# Editing a minibinder against a bacterial YecA family protein

A tryptophan sits among the helices of this bacterial YecA family protein, in a largely nonpolar site bordered by charged residues. An 82-residue helical minibinder is modelled against it.

Target sequence: MPSNELNPSQAYRAMFNFLQAYYERTGADDIGALLGSMQLLGDGIPADSAIWSEWLLVVAKVSKES

Starting binder: SNNSRRKKRELIRLLLAYGAAFVIAIVQEDEELFERAEEEAEEGLEEYEEDDSESIRRLARLFRDVFEEMAEAFMEKMAENS

The predicted pose of the binder on its target:
Amino acid sequence: MPSNELNPSQAYRAMFNFLQAYYERTGADDIGALLGSMQLLGDGIPADSAIWSEWLLVVAKVSKES
Amino acid sequence: SNNSRRKKRELIRLLLAYGAAFVIAIVQEDEELFERAEEEAEEGLEEYEEDDSESIRRLARLFRDVFEEMAEAFMEKMAENS
């Protein structure tokens, strides 16, 4: 599989994992709260559904520009 | 307050937008994207680091620290390939 291409879901998980590692190292409560908002539920929608929609737009915009 | 809540969501949007750019730059080893993301993230955070609210200023500084760590990850990735 090409390792240098990310779909929006893969990019989201990478960002989530990065923030989770940051939270584990620092204990920063605001990052912990953000991780809670970014959790994907069983239907693929986070607790704040606007976050997922925003993520899709951001990744599309960034990918198009690169 | 509603104003503070709105600014917090704006900061989260900035974190998501530039976090996405950094993740993509890291994976694709895209130095141009990285440099643009770093500059734009810094500019986007400046107004919040000067906000009247201490909680907003604190959150903005936290997100700057996250971006700095993402930038370090990019630099480590590029050094690995040199």

All structures here are predictions, and each edit's effect at the interface is computed, not measured. Every round edits the current lead, the best binder so far.

## Round 1: Leu16 to Asn

Problem: What happens when Leu16, in the binder's first helix, becomes Asn?

Solution: Predicted binding is much weaker, and the edit is dropped. Leucine lies against target Met38 and Trp55, whereas asparagine keeps only Trp55. A short polar amide probably gives up nonpolar contact with little in return.

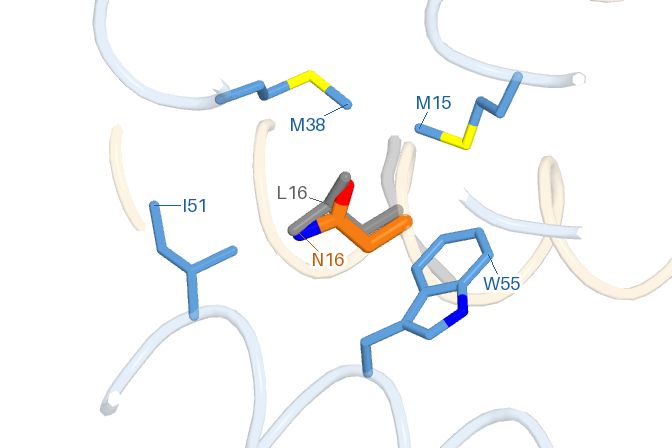
Leu16 to Asn, with the old side chain gray, the new one orange, and target Met15, Met38, Ile51 and Trp55 blue. In every panel, a dashed line is a polar contact in that particular model; some don't hold up in repeat predictions, and the text doesn't count them.

## Round 2: Phe63 to Tyr

Problem: How does Phe63 to Tyr, in the third helix, fare?

Solution: The prediction hardly moves, so Phe63 stays. Both rings rest on target Ile31, and the added hydroxyl finds no partner on the target.

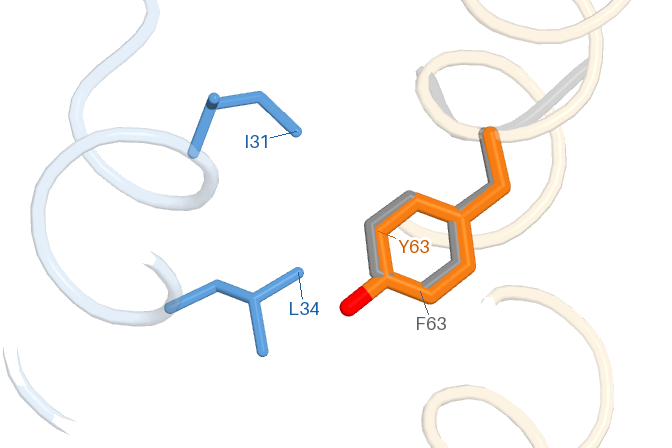
Phe63 to Tyr beside target Ile31 and Leu34.

## Round 3: Leu16 to Arg

Problem: What does a positive charge do in Leu16 to Arg?

Solution: The binder is predicted to bind about as well, and Leu16 remains. Arginine trades contacts with target Met38 and Trp55 for a salt bridge to target Glu54, plausibly the compensation asparagine lacks. Both variants lose the hydrogen bond from binder Asp65 to target Tyr22, so that loss cannot explain their difference.

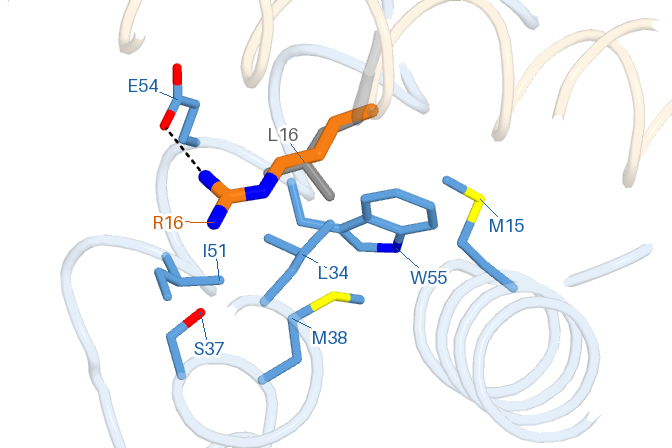
Leu16 to Arg among target residues including Met38, Glu54 and Trp55.

## Round 4: Met70 to Tyr

Problem: What follows from Met70 to Tyr in the third helix?

Solution: By the model, this variant is far less likely to bind, and it is discarded. Methionine nestles against target Met15 and Phe18; with tyrosine, the binder cannot be placed reliably. A rigid ring may not fit where a flexible chain does.

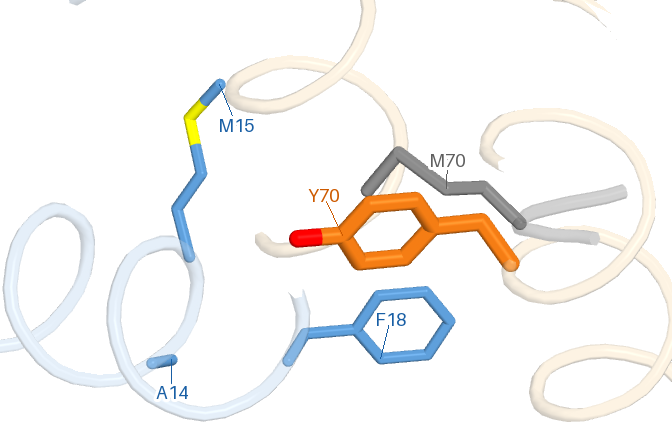
Met70 to Tyr near target Ala14, Met15 and Phe18.

## Round 5: Leu33 to Lys

Problem: How does the second helix take Leu33 to Lys?

Solution: The edit is expected to hurt and is left behind. Leucine touches target Val62. Lysine keeps that contact, hydrogen-bonds to the same residue's backbone and reaches target Ser66. These gains may not repay the cost of drawing a charge partly out of water.

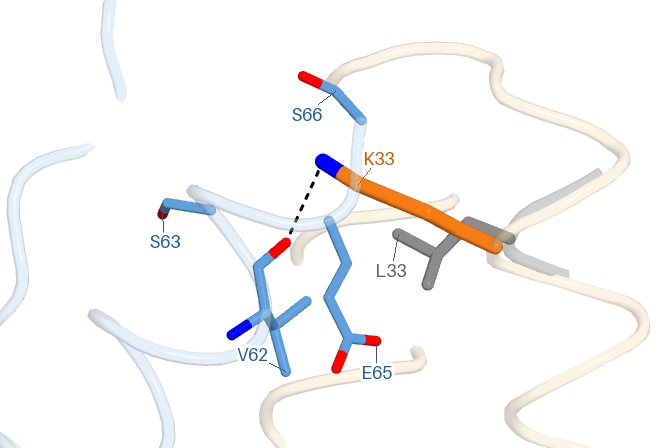
Leu33 to Lys with target Val62, Ser63, Glu65 and Ser66.

## Round 6: Val23 to Arg

Problem: What is the effect of Val23 to Arg in the first helix?

Solution: It is computed to be strongly unfavorable, so Val23 stays. Valine sits against target Ala11 and Met15, while the arginine variant has no dependable bound arrangement. This nonpolar spot probably suits neither its length nor its charge.

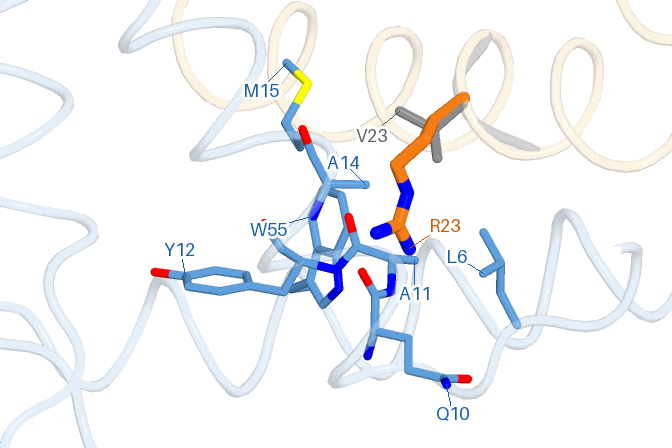
Val23 to Arg, laid onto the earlier design's pose, near target Ala11, Met15 and Trp55.

## Round 7: Val27 to Ala

Problem: What comes of trimming Val27 to Ala, late in the first helix?

Solution: Predicted binding is stronger, and this becomes the current lead. Valine touches target loop residues Asn4 and Leu6. Alanine keeps only Leu6, while binder Val23 gains target Ala14. The smaller side chain may let the helix settle more snugly.

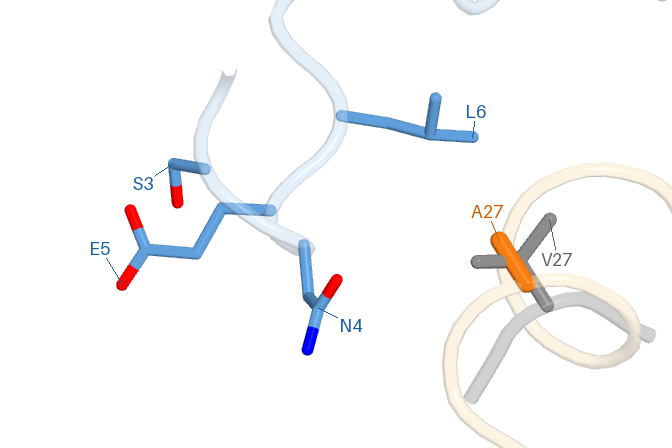
Val27 to Ala beside target Ser3, Asn4, Glu5 and Leu6.

## Round 8: Leu15 to Thr

Problem: How does Leu15 to Thr, also in the first helix, compare?

Solution: The variant is predicted to bind much worse and is set aside. Leucine contacts target Met15, but with threonine the binder's placement becomes uncertain. A shorter, more polar side chain likely covers that methionine poorly, and threonine is also less suited to helices.

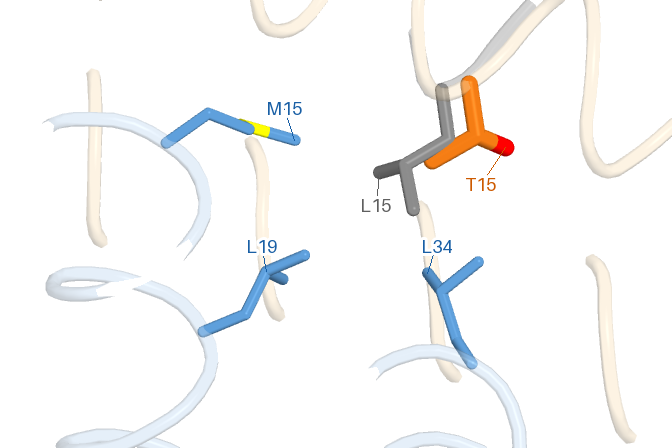
Leu15 to Thr near target Met15, Leu19 and Leu34.

## Round 9: Leu59 to Gly

Problem: What does Leu59 to Gly do in the third helix?

Solution: It is expected to hurt considerably, so Leu59 remains. Leucine leans on target Asp30, which glycine scarcely reaches, and binder Asp65 loses its hydrogen bond to target Tyr22. Glycine may also loosen the helix, outweighing new contacts elsewhere with target Phe18 and Leu19.

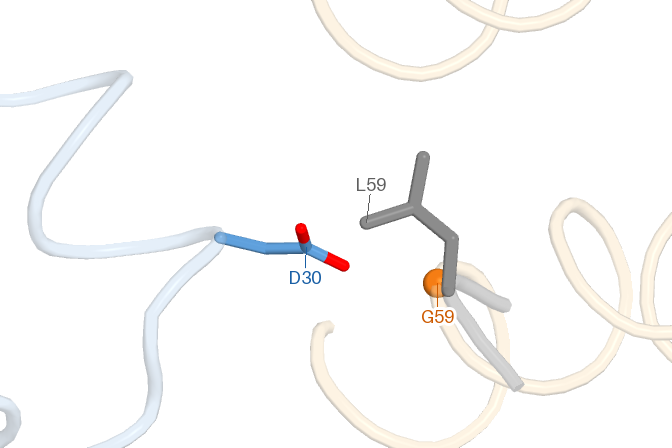
Leu59 to Gly beside target Asp30.

## Round 10: Glu69 to Asp

Problem: Does shortening Glu69 to Asp in the third helix matter?

Solution: Computed binding is essentially unchanged, and Glu69 stays. Either acid touches target Phe18 and Tyr22 and forms a salt bridge with target Arg25, so both lengths appear to serve.

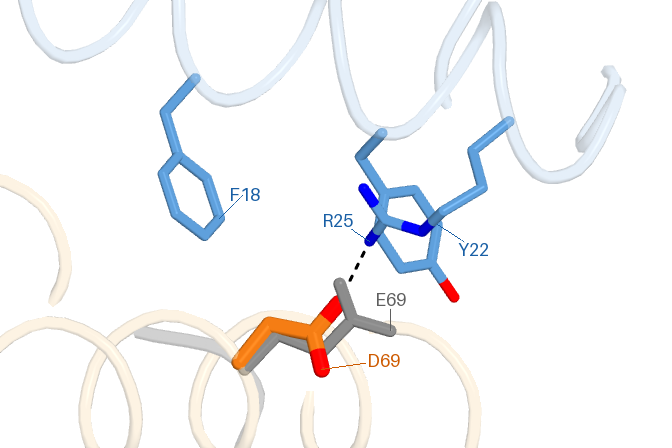
Glu69 to Asp with target Phe18, Tyr22 and Arg25.

## Round 11: Phe63 to Tyr

Problem: How does Phe63 to Tyr fare now that the binder carries Ala27?

Solution: It is again computed to be neutral and is not adopted. The contact with target Ile31 persists. Salt bridges appear from binder Arg36 to target Glu65 and binder Arg58 to target Asp30, without evident benefit.

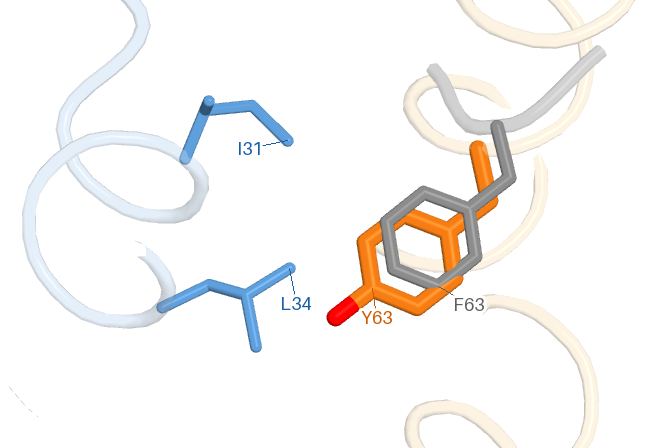
Phe63 to Tyr next to target Ile31 and Leu34.

## Round 12: Lys8 to His

Problem: What about Lys8 to His, early in the first helix?

Solution: By the model, binding is about equally likely, and Lys8 stays. Lysine only grazes target Asp30 and histidine makes no lasting contact, so little seems to be at stake.

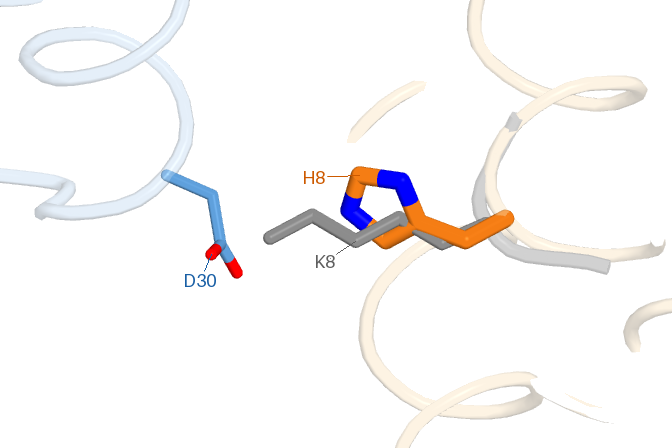
Lys8 to His near target Asp30.

## Round 13: Leu62 to Met

Problem: What results from Leu62 to Met in the third helix?

Solution: The design is predicted to bind better and becomes the current lead. Both side chains meet target Tyr22, Ala28 and Ile31. Elsewhere, the binder's first helix gains contacts with target Phe18, Leu19 and Glu54, while binder Glu69 leaves target Phe18 and Tyr22. Flexible methionine may allow the interface to shift.

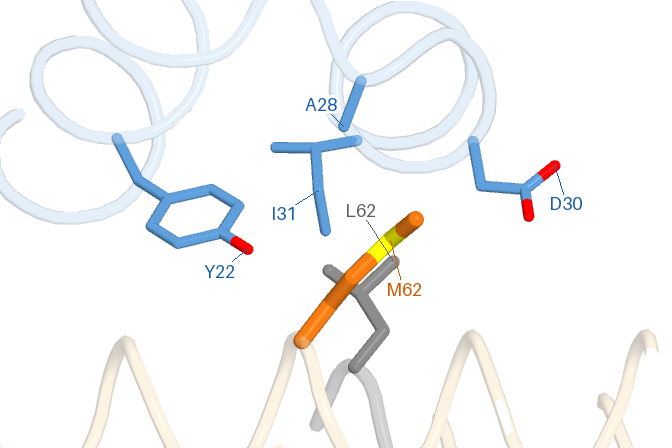
Leu62 to Met with target Tyr22, Ala28, Asp30 and Ile31.

## Round 14: Ala41 to Ser

Problem: Does Ala41 to Ser, in the second helix, make a difference?

Solution: The edit is computed to be favorable and joins the current lead. Neither residue consistently touches the target, and binder Leu15 loses its contact with target Met15. The contacts do not explain this gain.

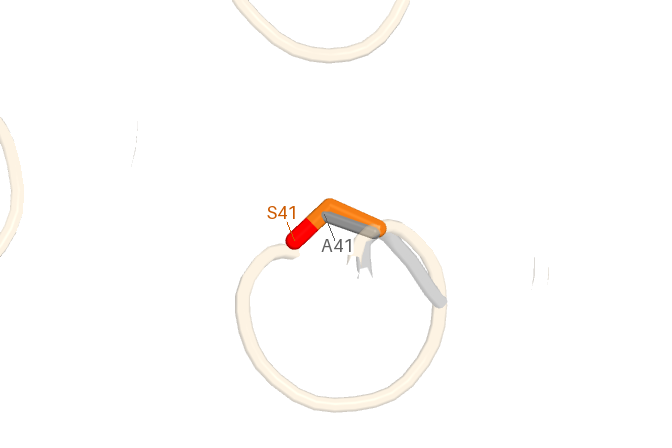
Ala41 to Ser, with no target residue close enough to be drawn.

## Round 15: Met62 to Leu

Problem: With Ser41 in the binder, what does returning Met62 to Leu do?

Solution: Predicted binding holds about level, so Met62 is retained. Target Tyr22, Ala28 and Ile31 stay covered while other contacts reshuffle. Methionine's earlier advantage may therefore depend on the rest of the design.

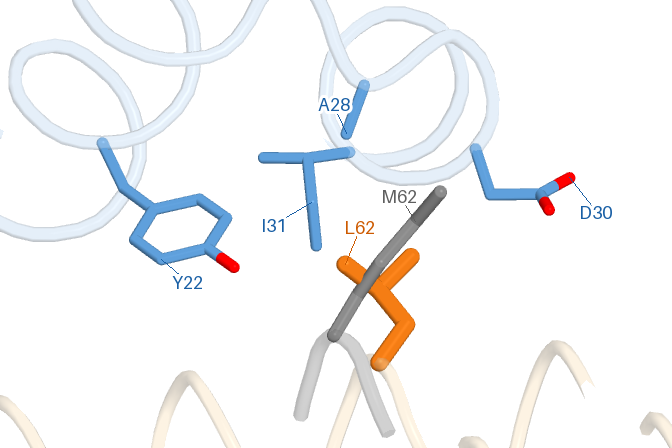
Met62 to Leu beside target Tyr22, Ala28, Asp30 and Ile31.

## Round 16: Glu69 to Ala

Problem: What happens when Glu69 to Ala removes a charge?

Solution: Predicted binding is far weaker, and Glu69 is kept. Alanine touches target Phe18 but cannot form the salt bridge to target Arg25. Since aspartate preserves both that bridge and predicted binding, the negative charge is probably what counts.

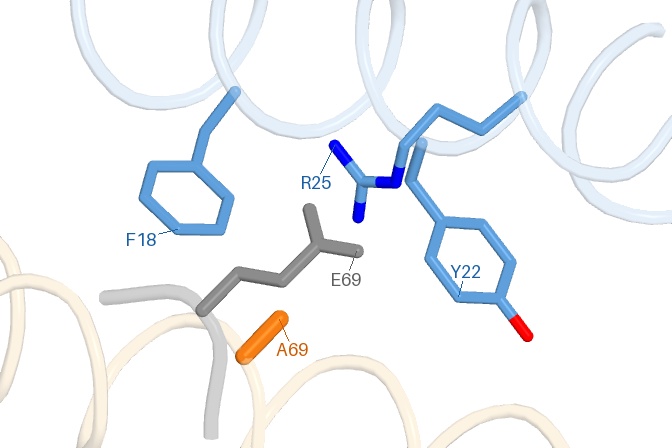
Glu69 to Ala near target Phe18, Tyr22 and Arg25.

## Round 17: Ile24 to Met

Problem: How does the first helix respond to Ile24 to Met?

Solution: The change is expected to hurt badly and is rejected. Methionine keeps isoleucine's contact with target Val62 and extends to target Ser63. However, binder Leu16 loses target Met15 and Glu54, and binder Val23 loses target Phe18. The longer chain may unseat its neighbours, despite some new contacts elsewhere.

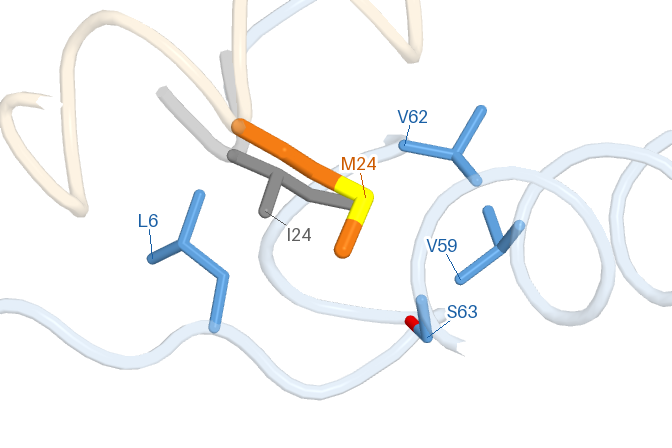
Ile24 to Met with target Leu6, Val59, Val62 and Ser63.

## Round 18: Ala20 to Tyr

Problem: What does enlarging Ala20 to Tyr do in the first helix?

Solution: The model makes binding much less likely, so Ala20 stays. Alanine rests on target Trp55, and tyrosine additionally reaches target Ala11, Val58, Val59 and Val62. Yet binder Leu16, Val23 and Ile24 lose target Met15, Phe18 and Val62, respectively, suggesting that the ring props the helix away.

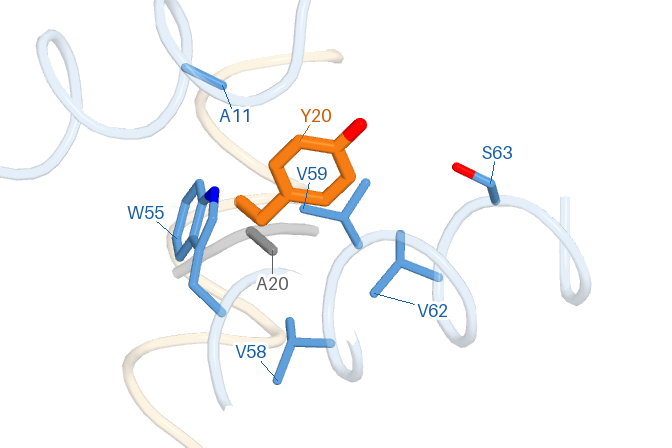
Ala20 to Tyr among target Ala11, Trp55, Val58, Val59 and Val62.

## What this target wants from a binder

The best design carries Val27 to Ala, Ala41 to Ser and Leu62 to Met. It is predicted to bind far better than the start, with a confidently modelled interface.

Final binder: SNNSRRKKRELIRLLLAYGAAFVIAIAQEDEELFERAEEESEEGLEEYEEDDSESIRRLARMFRDVFEEMAEAFMEKMAENS

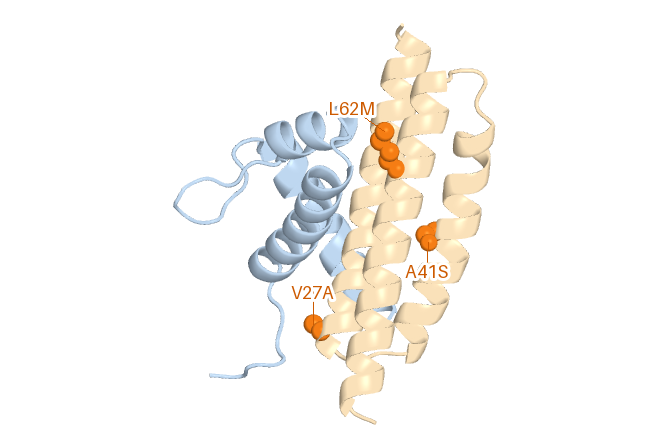
The whole final complex, with the target pale blue, the binder pale orange and side chains that differ from the start as orange spheres.

The predictions favor a closely fitted nonpolar face built mainly from the binder's first and third helices. Binder Leu15, Val23 and Met70 cover the patch around target Met15, Phe18 and Leu19, while binder Ile24 and Leu33 meet target Val62. Small side chains are preferred at binder position 20, against target Trp55, and position 27, against target Leu6. Position 69 calls for an acid, Glu or Asp, to pair with target Arg25.

There is latitude at binder position 62 (Met or Leu) and position 63 (Phe or Tyr), both against target Ile31. Position 16 accepts Leu against target Trp55 or Arg paired with target Glu54, but not Asn. Ser is favored at position 41 for no visible reason.

The predictions argue against tyrosine at binder positions 20 and 70, positive charge at 23 and 33, threonine at 15, methionine at 24 and glycine at 59. They tend to favor a side chain that fits alongside its neighbours over one that simply touches more of the target.